# A helical minibinder on a helix-turn-helix transcriptional regulator

The starting design is a 71-residue minibinder that lays its third helix across a helix-turn-helix transcriptional regulator, with its second helix lending support. All structures and binding outcomes described here come from computation, and none has been measured.

Target: MPPDDLPPWIQQHRWAVGQRLRTLRLDKGLTQMQLGARAGIDNKTISRIENGRYPTSIDQIARLARALDVPSFRLFHDCDP

Starting binder: MEEELKRVIKLIQTGTEEGKRRGRELADEILRLYNRLRAEGKPEYAETLEFLSIAYFTIQGELWKAEKRNS

A model of the two together, with the target as the first chain:
Amino acid sequence: MPPDDLPPWIQQHRWAVGQRLRTLRLDKGLTQMQLGARAGIDNKTISRIENGRYPTSIDQIARLARALDVPSFRLFHDCDP
Amino acid sequence: MEEELKRVIKLIQTGTEEGKRRGRELADEILRLYNRLRAEGKPEYAETLEFLSIAYFTIQGELWKAEKRNS
Repeated sequence: MPPDDLPPWIQQHRWAVGQRLRTLRLDKGLTQMQLGARAGIDNKTISRIENGRYPTSIDQIARLARALDVPSFRLFHDCDP
Repeated sequence: MEEELKRVIKLIQTGTEEGKRRGRELADEILRLYNRLRAEGKPEYAETLEFLSIAYFTIQGELWKAEKRNS
């Protein structure tokens, strides 16, 4: 059963992924709805991911990275430019 | 598992082919376990599934860095 309170490291991870997703989405000039359409993820879920309120999954991250045309690690690491 | 993850990450960071191979092997093992637990669908696995997802992408990021240094 998932805990009511998230461990801090999971919450920090979700926020980081969300911030990176938002940055990459805006850099590509996409709305949340447009990104969702490309990734097969509804726009409410995109919003939750960007705000750190949705669980991380391998499947979801792979879809988002493909939709953004970036390697998936761009959502998990601060990569050098 | 956390200790193994840390050891393998350090191996990947050395940039050696052995370290990268160990990293790819661990990532594959993590993906297989992730898929098995997800298919079982038990709510008590939620934190484990998210840990596995984070670990998987951490390894992939370290592999990418190591490949870029060697290219």

At one end of helix 3, the binder's E47, E50, F51 and I54 meet the target's P7, W9, I10, H13 and R14, with a salt bridge from E50 to R14. In the middle, binder L31, Y34, Y56 and F57 gather around target I58. At the far end, binder W64 rests on target F73.

Each trial mutates the binder and is compared with the template, meaning the best design so far.

## Along helix 3

Trial 1, P43->E, leaves predicted binding about the same. Neither proline nor glutamate holds a contact with the target from this early position in helix 3, and the template keeps P43.

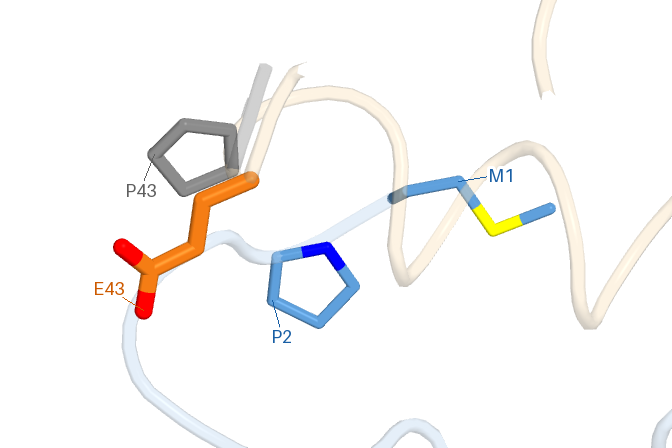
P43->E near target M1 and P2, with the old side chain gray, the new one orange and target residues blue. Here and below, any dashes link polar atoms that lie close in one sampled model; the text goes by what most predictions agree on, which may be fewer bonds.

In trial 2, I54->Q is predicted to bind worse. The isoleucine lies against target W9 and H13, whereas the glutamine variant cannot be placed reliably. A polar amide is probably a poorer partner for those rings than a hydrocarbon, and I54 stays.

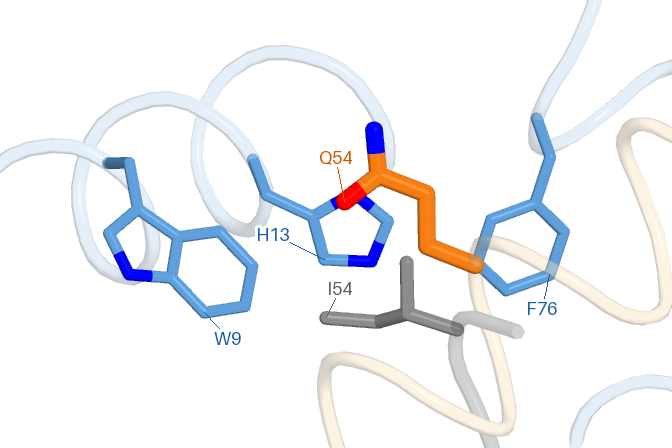
I54->Q with target W9, H13 and F76.

Trial 3 makes W64->F, and the modelled interaction is essentially unchanged. Phenylalanine still covers target F73 and also reaches C79, while binder F57 loses touch with target S72. The smaller ring seems adequate here, but it is not adopted.

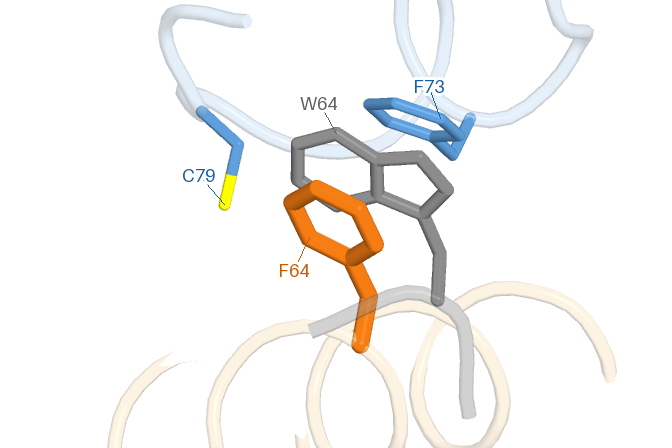
W64->F beside target F73 and C79.

## Around target I58 and F73

Trial 4 combines L5->F, S53->I and G61->Y, and predicted binding is far stronger. Serine 53 lay against target T56 and S57 and hydrogen-bonded to the backbone of I58; isoleucine instead nestles against the nonpolar I58 and F76. Glycine 61 only grazed target F73 and H77, while tyrosine lies against both and hydrogen-bonds to the backbone of D78. Position 5, in helix 1, has no lasting contact either way.

Elsewhere, binder E47 gains a hydrogen bond to target W9, and binder E50 loses its bonds to target T56. Added nonpolar burial plausibly outweighs the lost hydrogen bonds, though no single mutation can take the credit. All three enter the template.

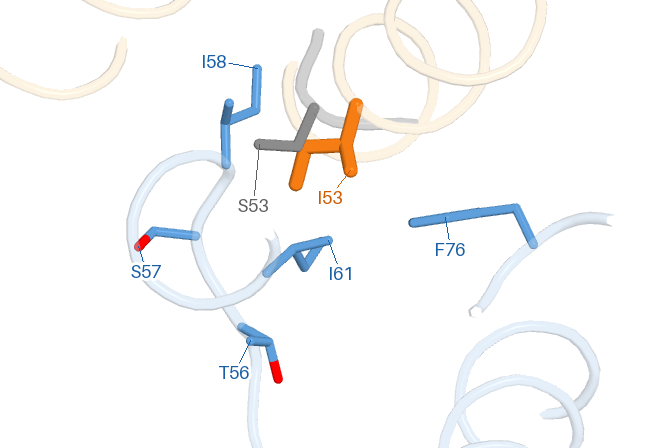
S53->I among target T56, S57, I58, I61 and F76.

With Y34->F, F57->V and Y61->T, trial 5 is predicted to bind far worse. In the template, binder Y34 hydrogen-bonds to the backbone of target I58, and binder F57 touches target I58, I61, S72, F73 and F76. The variant, which has no dependable pose, removes the hydroxyl at 34 and the rings at 57 and 61. Any of these losses could matter, and none is carried forward.

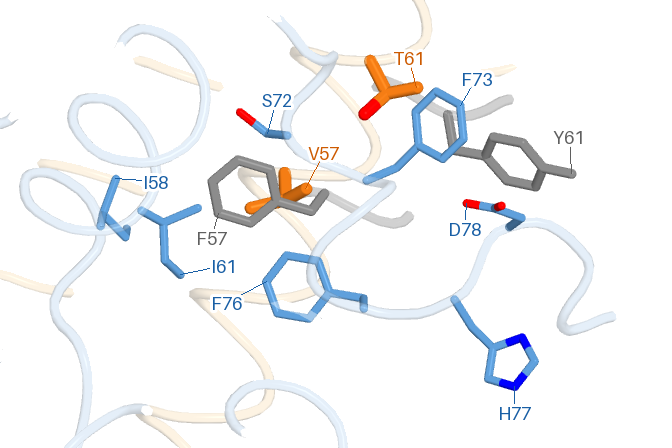
F57->V and Y61->T with target I58, I61, F73, F76, H77 and D78.

## Helix 2, behind the interface

Trial 6, K20->M, is expected to help. Neither side chain engages the target from this helix 2 position, and the only contact change is that binder I54 parts from target W9. The contacts do not explain the gain, but M20 joins the template.

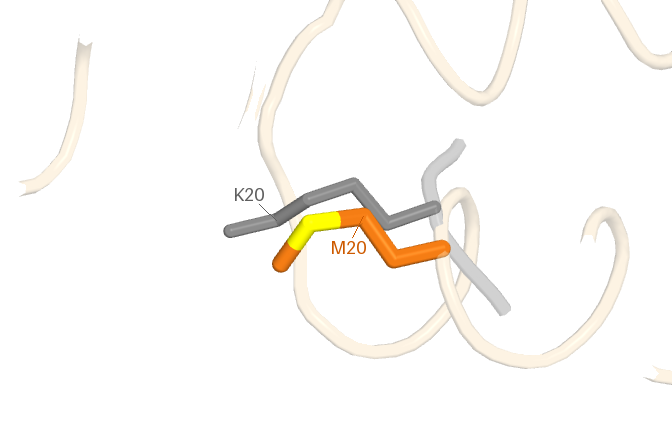
K20->M, with no target residue near enough to draw.

Next door, R21->K in trial 7 makes no appreciable difference to predicted binding. The positive charge is conserved and neither residue touches the target steadily. A hydrogen bond appears from binder K68 to the backbone of target P81 without evident benefit, so R21 remains.

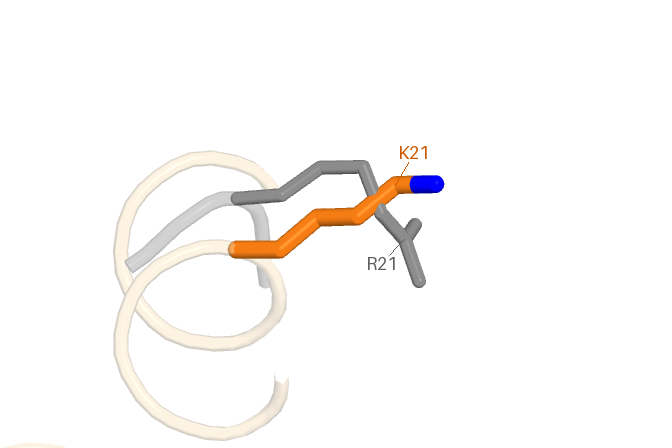
R21->K, with no target residue within drawing range.

## The patch formed by target I58, I61 and F76

Trial 8 tries I53->Y, and the modelled interaction gets much weaker. Isoleucine fits against target I58 and F76, but with tyrosine no convincing arrangement emerges. The long, polar-tipped ring probably cannot be accommodated there. The template keeps I53.

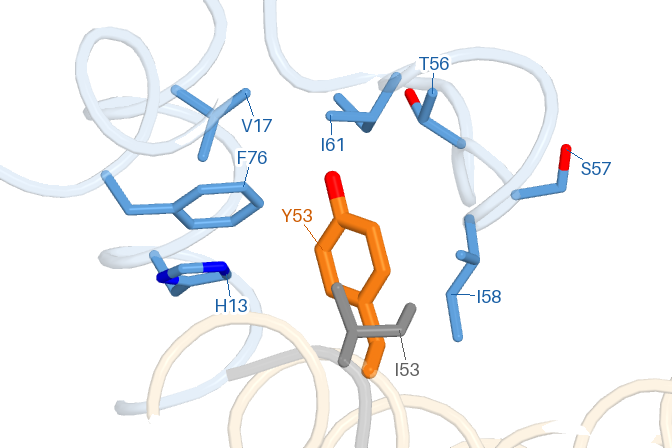
I53->Y with target H13, V17, T56, S57, I58, I61 and F76.

F57->Y, in trial 9, is predicted to bind far worse. Tyrosine touches the same target residues as phenylalanine (I58, I61, S72, F73 and F76), and binder I54 and Y61 even gain contacts, so the contacts alone do not account for the drop. One possibility is that the hydroxyl gives up water in a nonpolar site without finding a hydrogen-bond partner. F57 is retained.

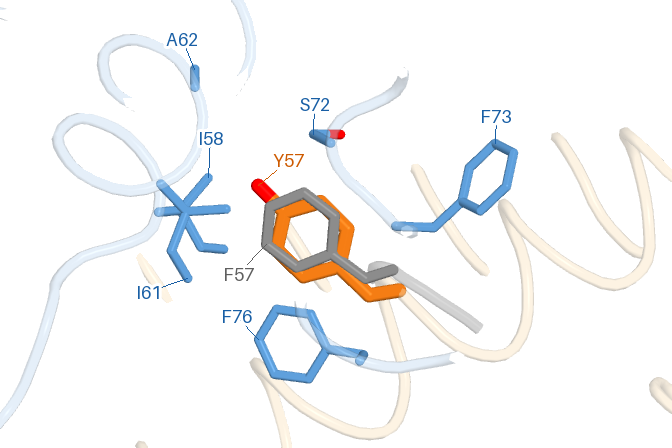
F57->Y among target I58, I61, A62, S72, F73 and F76.

In trial 10, I53->L makes predicted binding much weaker. Leucine still meets target I58 and F76, but binder Y34 loses its hydrogen bond to the I58 backbone, and target C79 trades binder W64 for Y61. Leucine matches isoleucine in size and branches one carbon farther out. Taken with the tyrosine result, this suggests that the site selects for shape as well as hydrophobicity. I53 stays.

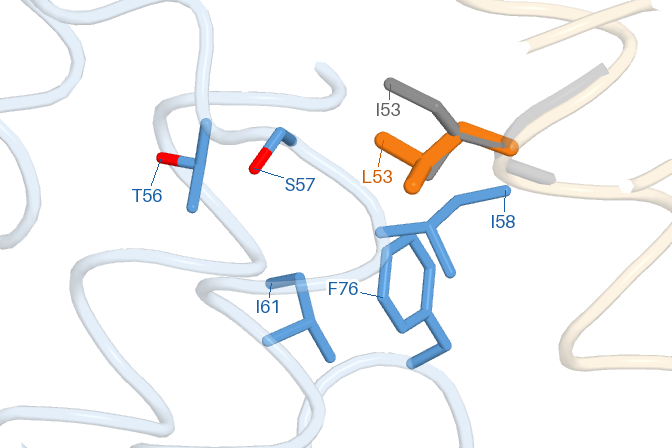
I53->L with target T56, S57, I58, I61 and F76.

## The helix 2 flank and the target's N-terminal helix

Trial 11 brings Y34->W, E47->W and Q60->V, a set expected to hurt greatly. In the template, Y34 hydrogen-bonds to the backbone of target I58, E47 hydrogen-bonds to target W9 while touching P7 and I10, and Q60 leans on target F73. The variant cannot be positioned with confidence. Bulky tryptophans may disrupt both polar contacts, though the mutations cannot be judged separately. The template is unchanged.

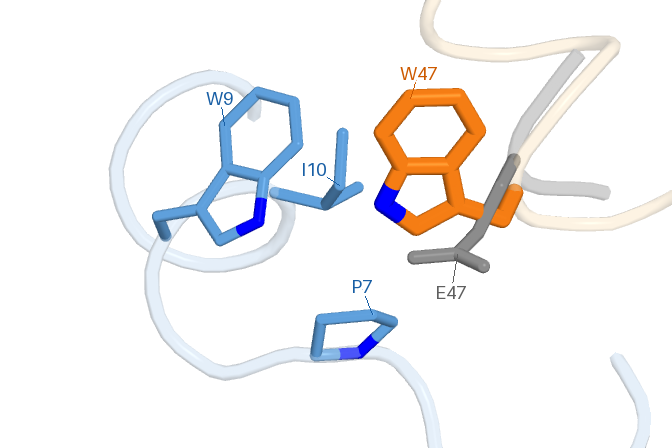
E47->W beside target P7, W9 and I10.

Trial 12 makes L31->Y, E47->D and Q60->M, and predicted binding is far weaker. Tyrosine 31 keeps the contact with target I58 and adds a hydrogen bond to D59. However, the shorter aspartate loses target P7, I10 and the hydrogen bond to W9, and methionine 60 leaves target F73. Binder Y34 also loses its hydrogen bond. The new bond apparently cannot offset these losses, and the set is dropped.

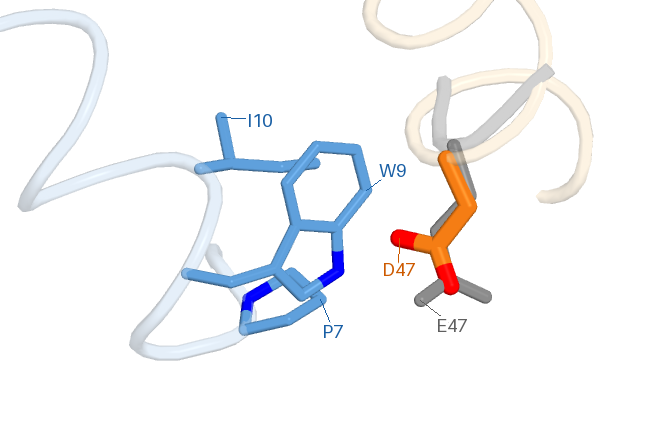
E47->D beside target P7, W9 and I10.

With R38->V, E50->K and F51->I in trial 13, the modelled interaction weakens sharply. Binder R38 had rested on target S57, F51 had brushed target W9, and E50 had paired with target R14 while hydrogen-bonding to H13. No reliable pose remains. Lysine would put a positive charge beside R14, a likely source of repulsion, although the other mutations may contribute. None is kept.

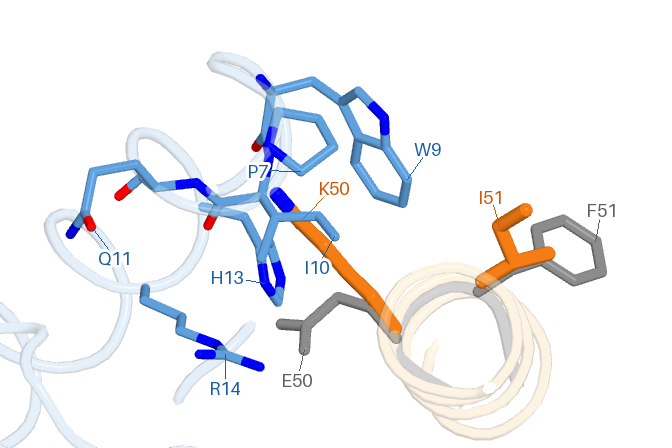
E50->K and F51->I laid onto the earlier design's pose, with target P7, W9, I10, Q11, H13 and R14.

Trial 14 combines A46->F, E50->D and I54->S and is predicted to bind far worse. Its placement is uncertain, so only the old contacts offer clues. Aspartate keeps the charge but may fall short of target R14, serine offers little surface to target H13, and phenylalanine adds bulk where alanine skimmed target I10. The template stands.

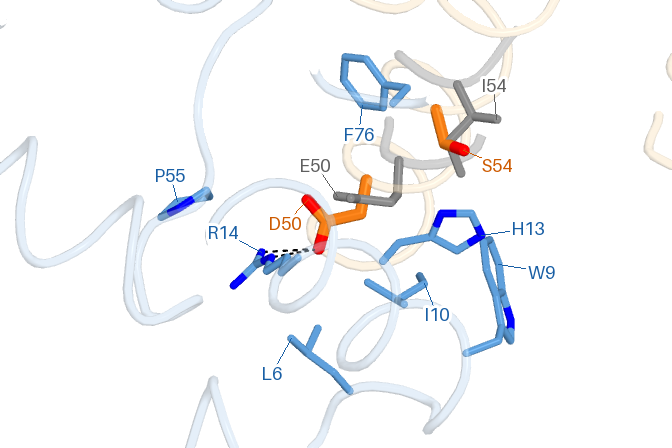
E50->D and I54->S with target L6, W9, I10, H13, R14, P55 and F76.

In trial 15, A46->M is predicted to bind better. Where alanine hardly reached target I10, methionine lies against both L6 and I10. Its flexible, nonpolar side chain probably extends the buried surface at this edge of the interface. M46 enters the template.

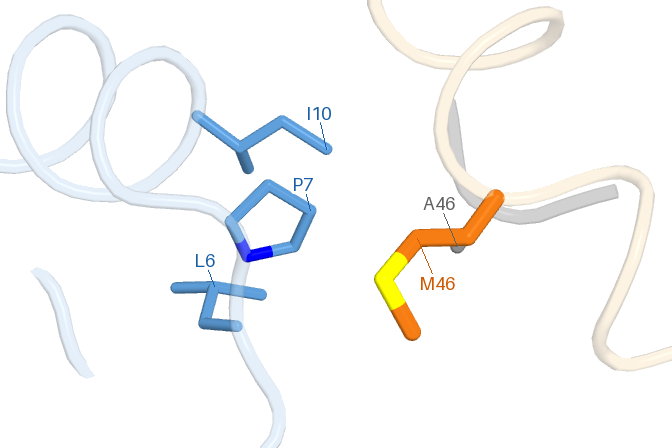
A46->M beside target L6, P7 and I10.

Trial 16, I54->N, gives weaker predicted binding. Isoleucine sits against target H13, whereas asparagine only grazes H13 and F76. As with glutamine, and with serine in a combined trial, a polar side chain seems a poor replacement. I54 stays.

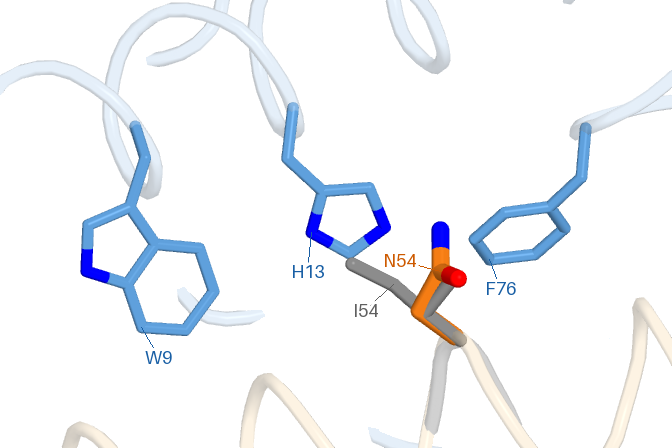
I54->N with target W9, H13 and F76.

## The whole interface

The best design is the template from trial 15. It carries L5->F, K20->M, A46->M, S53->I and G61->Y, and is predicted to bind far better than the start, with a confidently modelled interface.

Final binder: MEEEFKRVIKLIQTGTEEGMRRGRELADEILRLYNRLRAEGKPEYMETLEFLIIAYFTIQYELWKAEKRNS

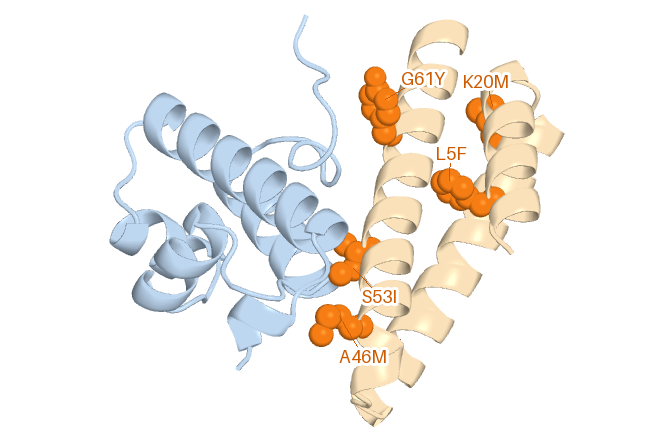
The final complex, with the target pale blue, the binder pale orange and side chains that differ from the start as orange spheres.

The predictions favor a closely fitted nonpolar center, with binder I53 and F57 against target I58 and F76, and binder I54 against target H13. At the ends, they favor methionine at 46 for target L6 and I10, and aromatic residues at 61 and 64 for target F73. Either tryptophan or phenylalanine serves at 64.

The favored designs also keep binder Y34 bonded to the backbone of target I58, binder E47 to target W9, and binder E50 to target R14, although these positions, like 61, were varied only in combinations. The predictions argue against shortening those glutamates or reversing the charge at 50. More directly, they argue against polar residues at 54, leucine or tyrosine at 53, and an added hydroxyl at 57.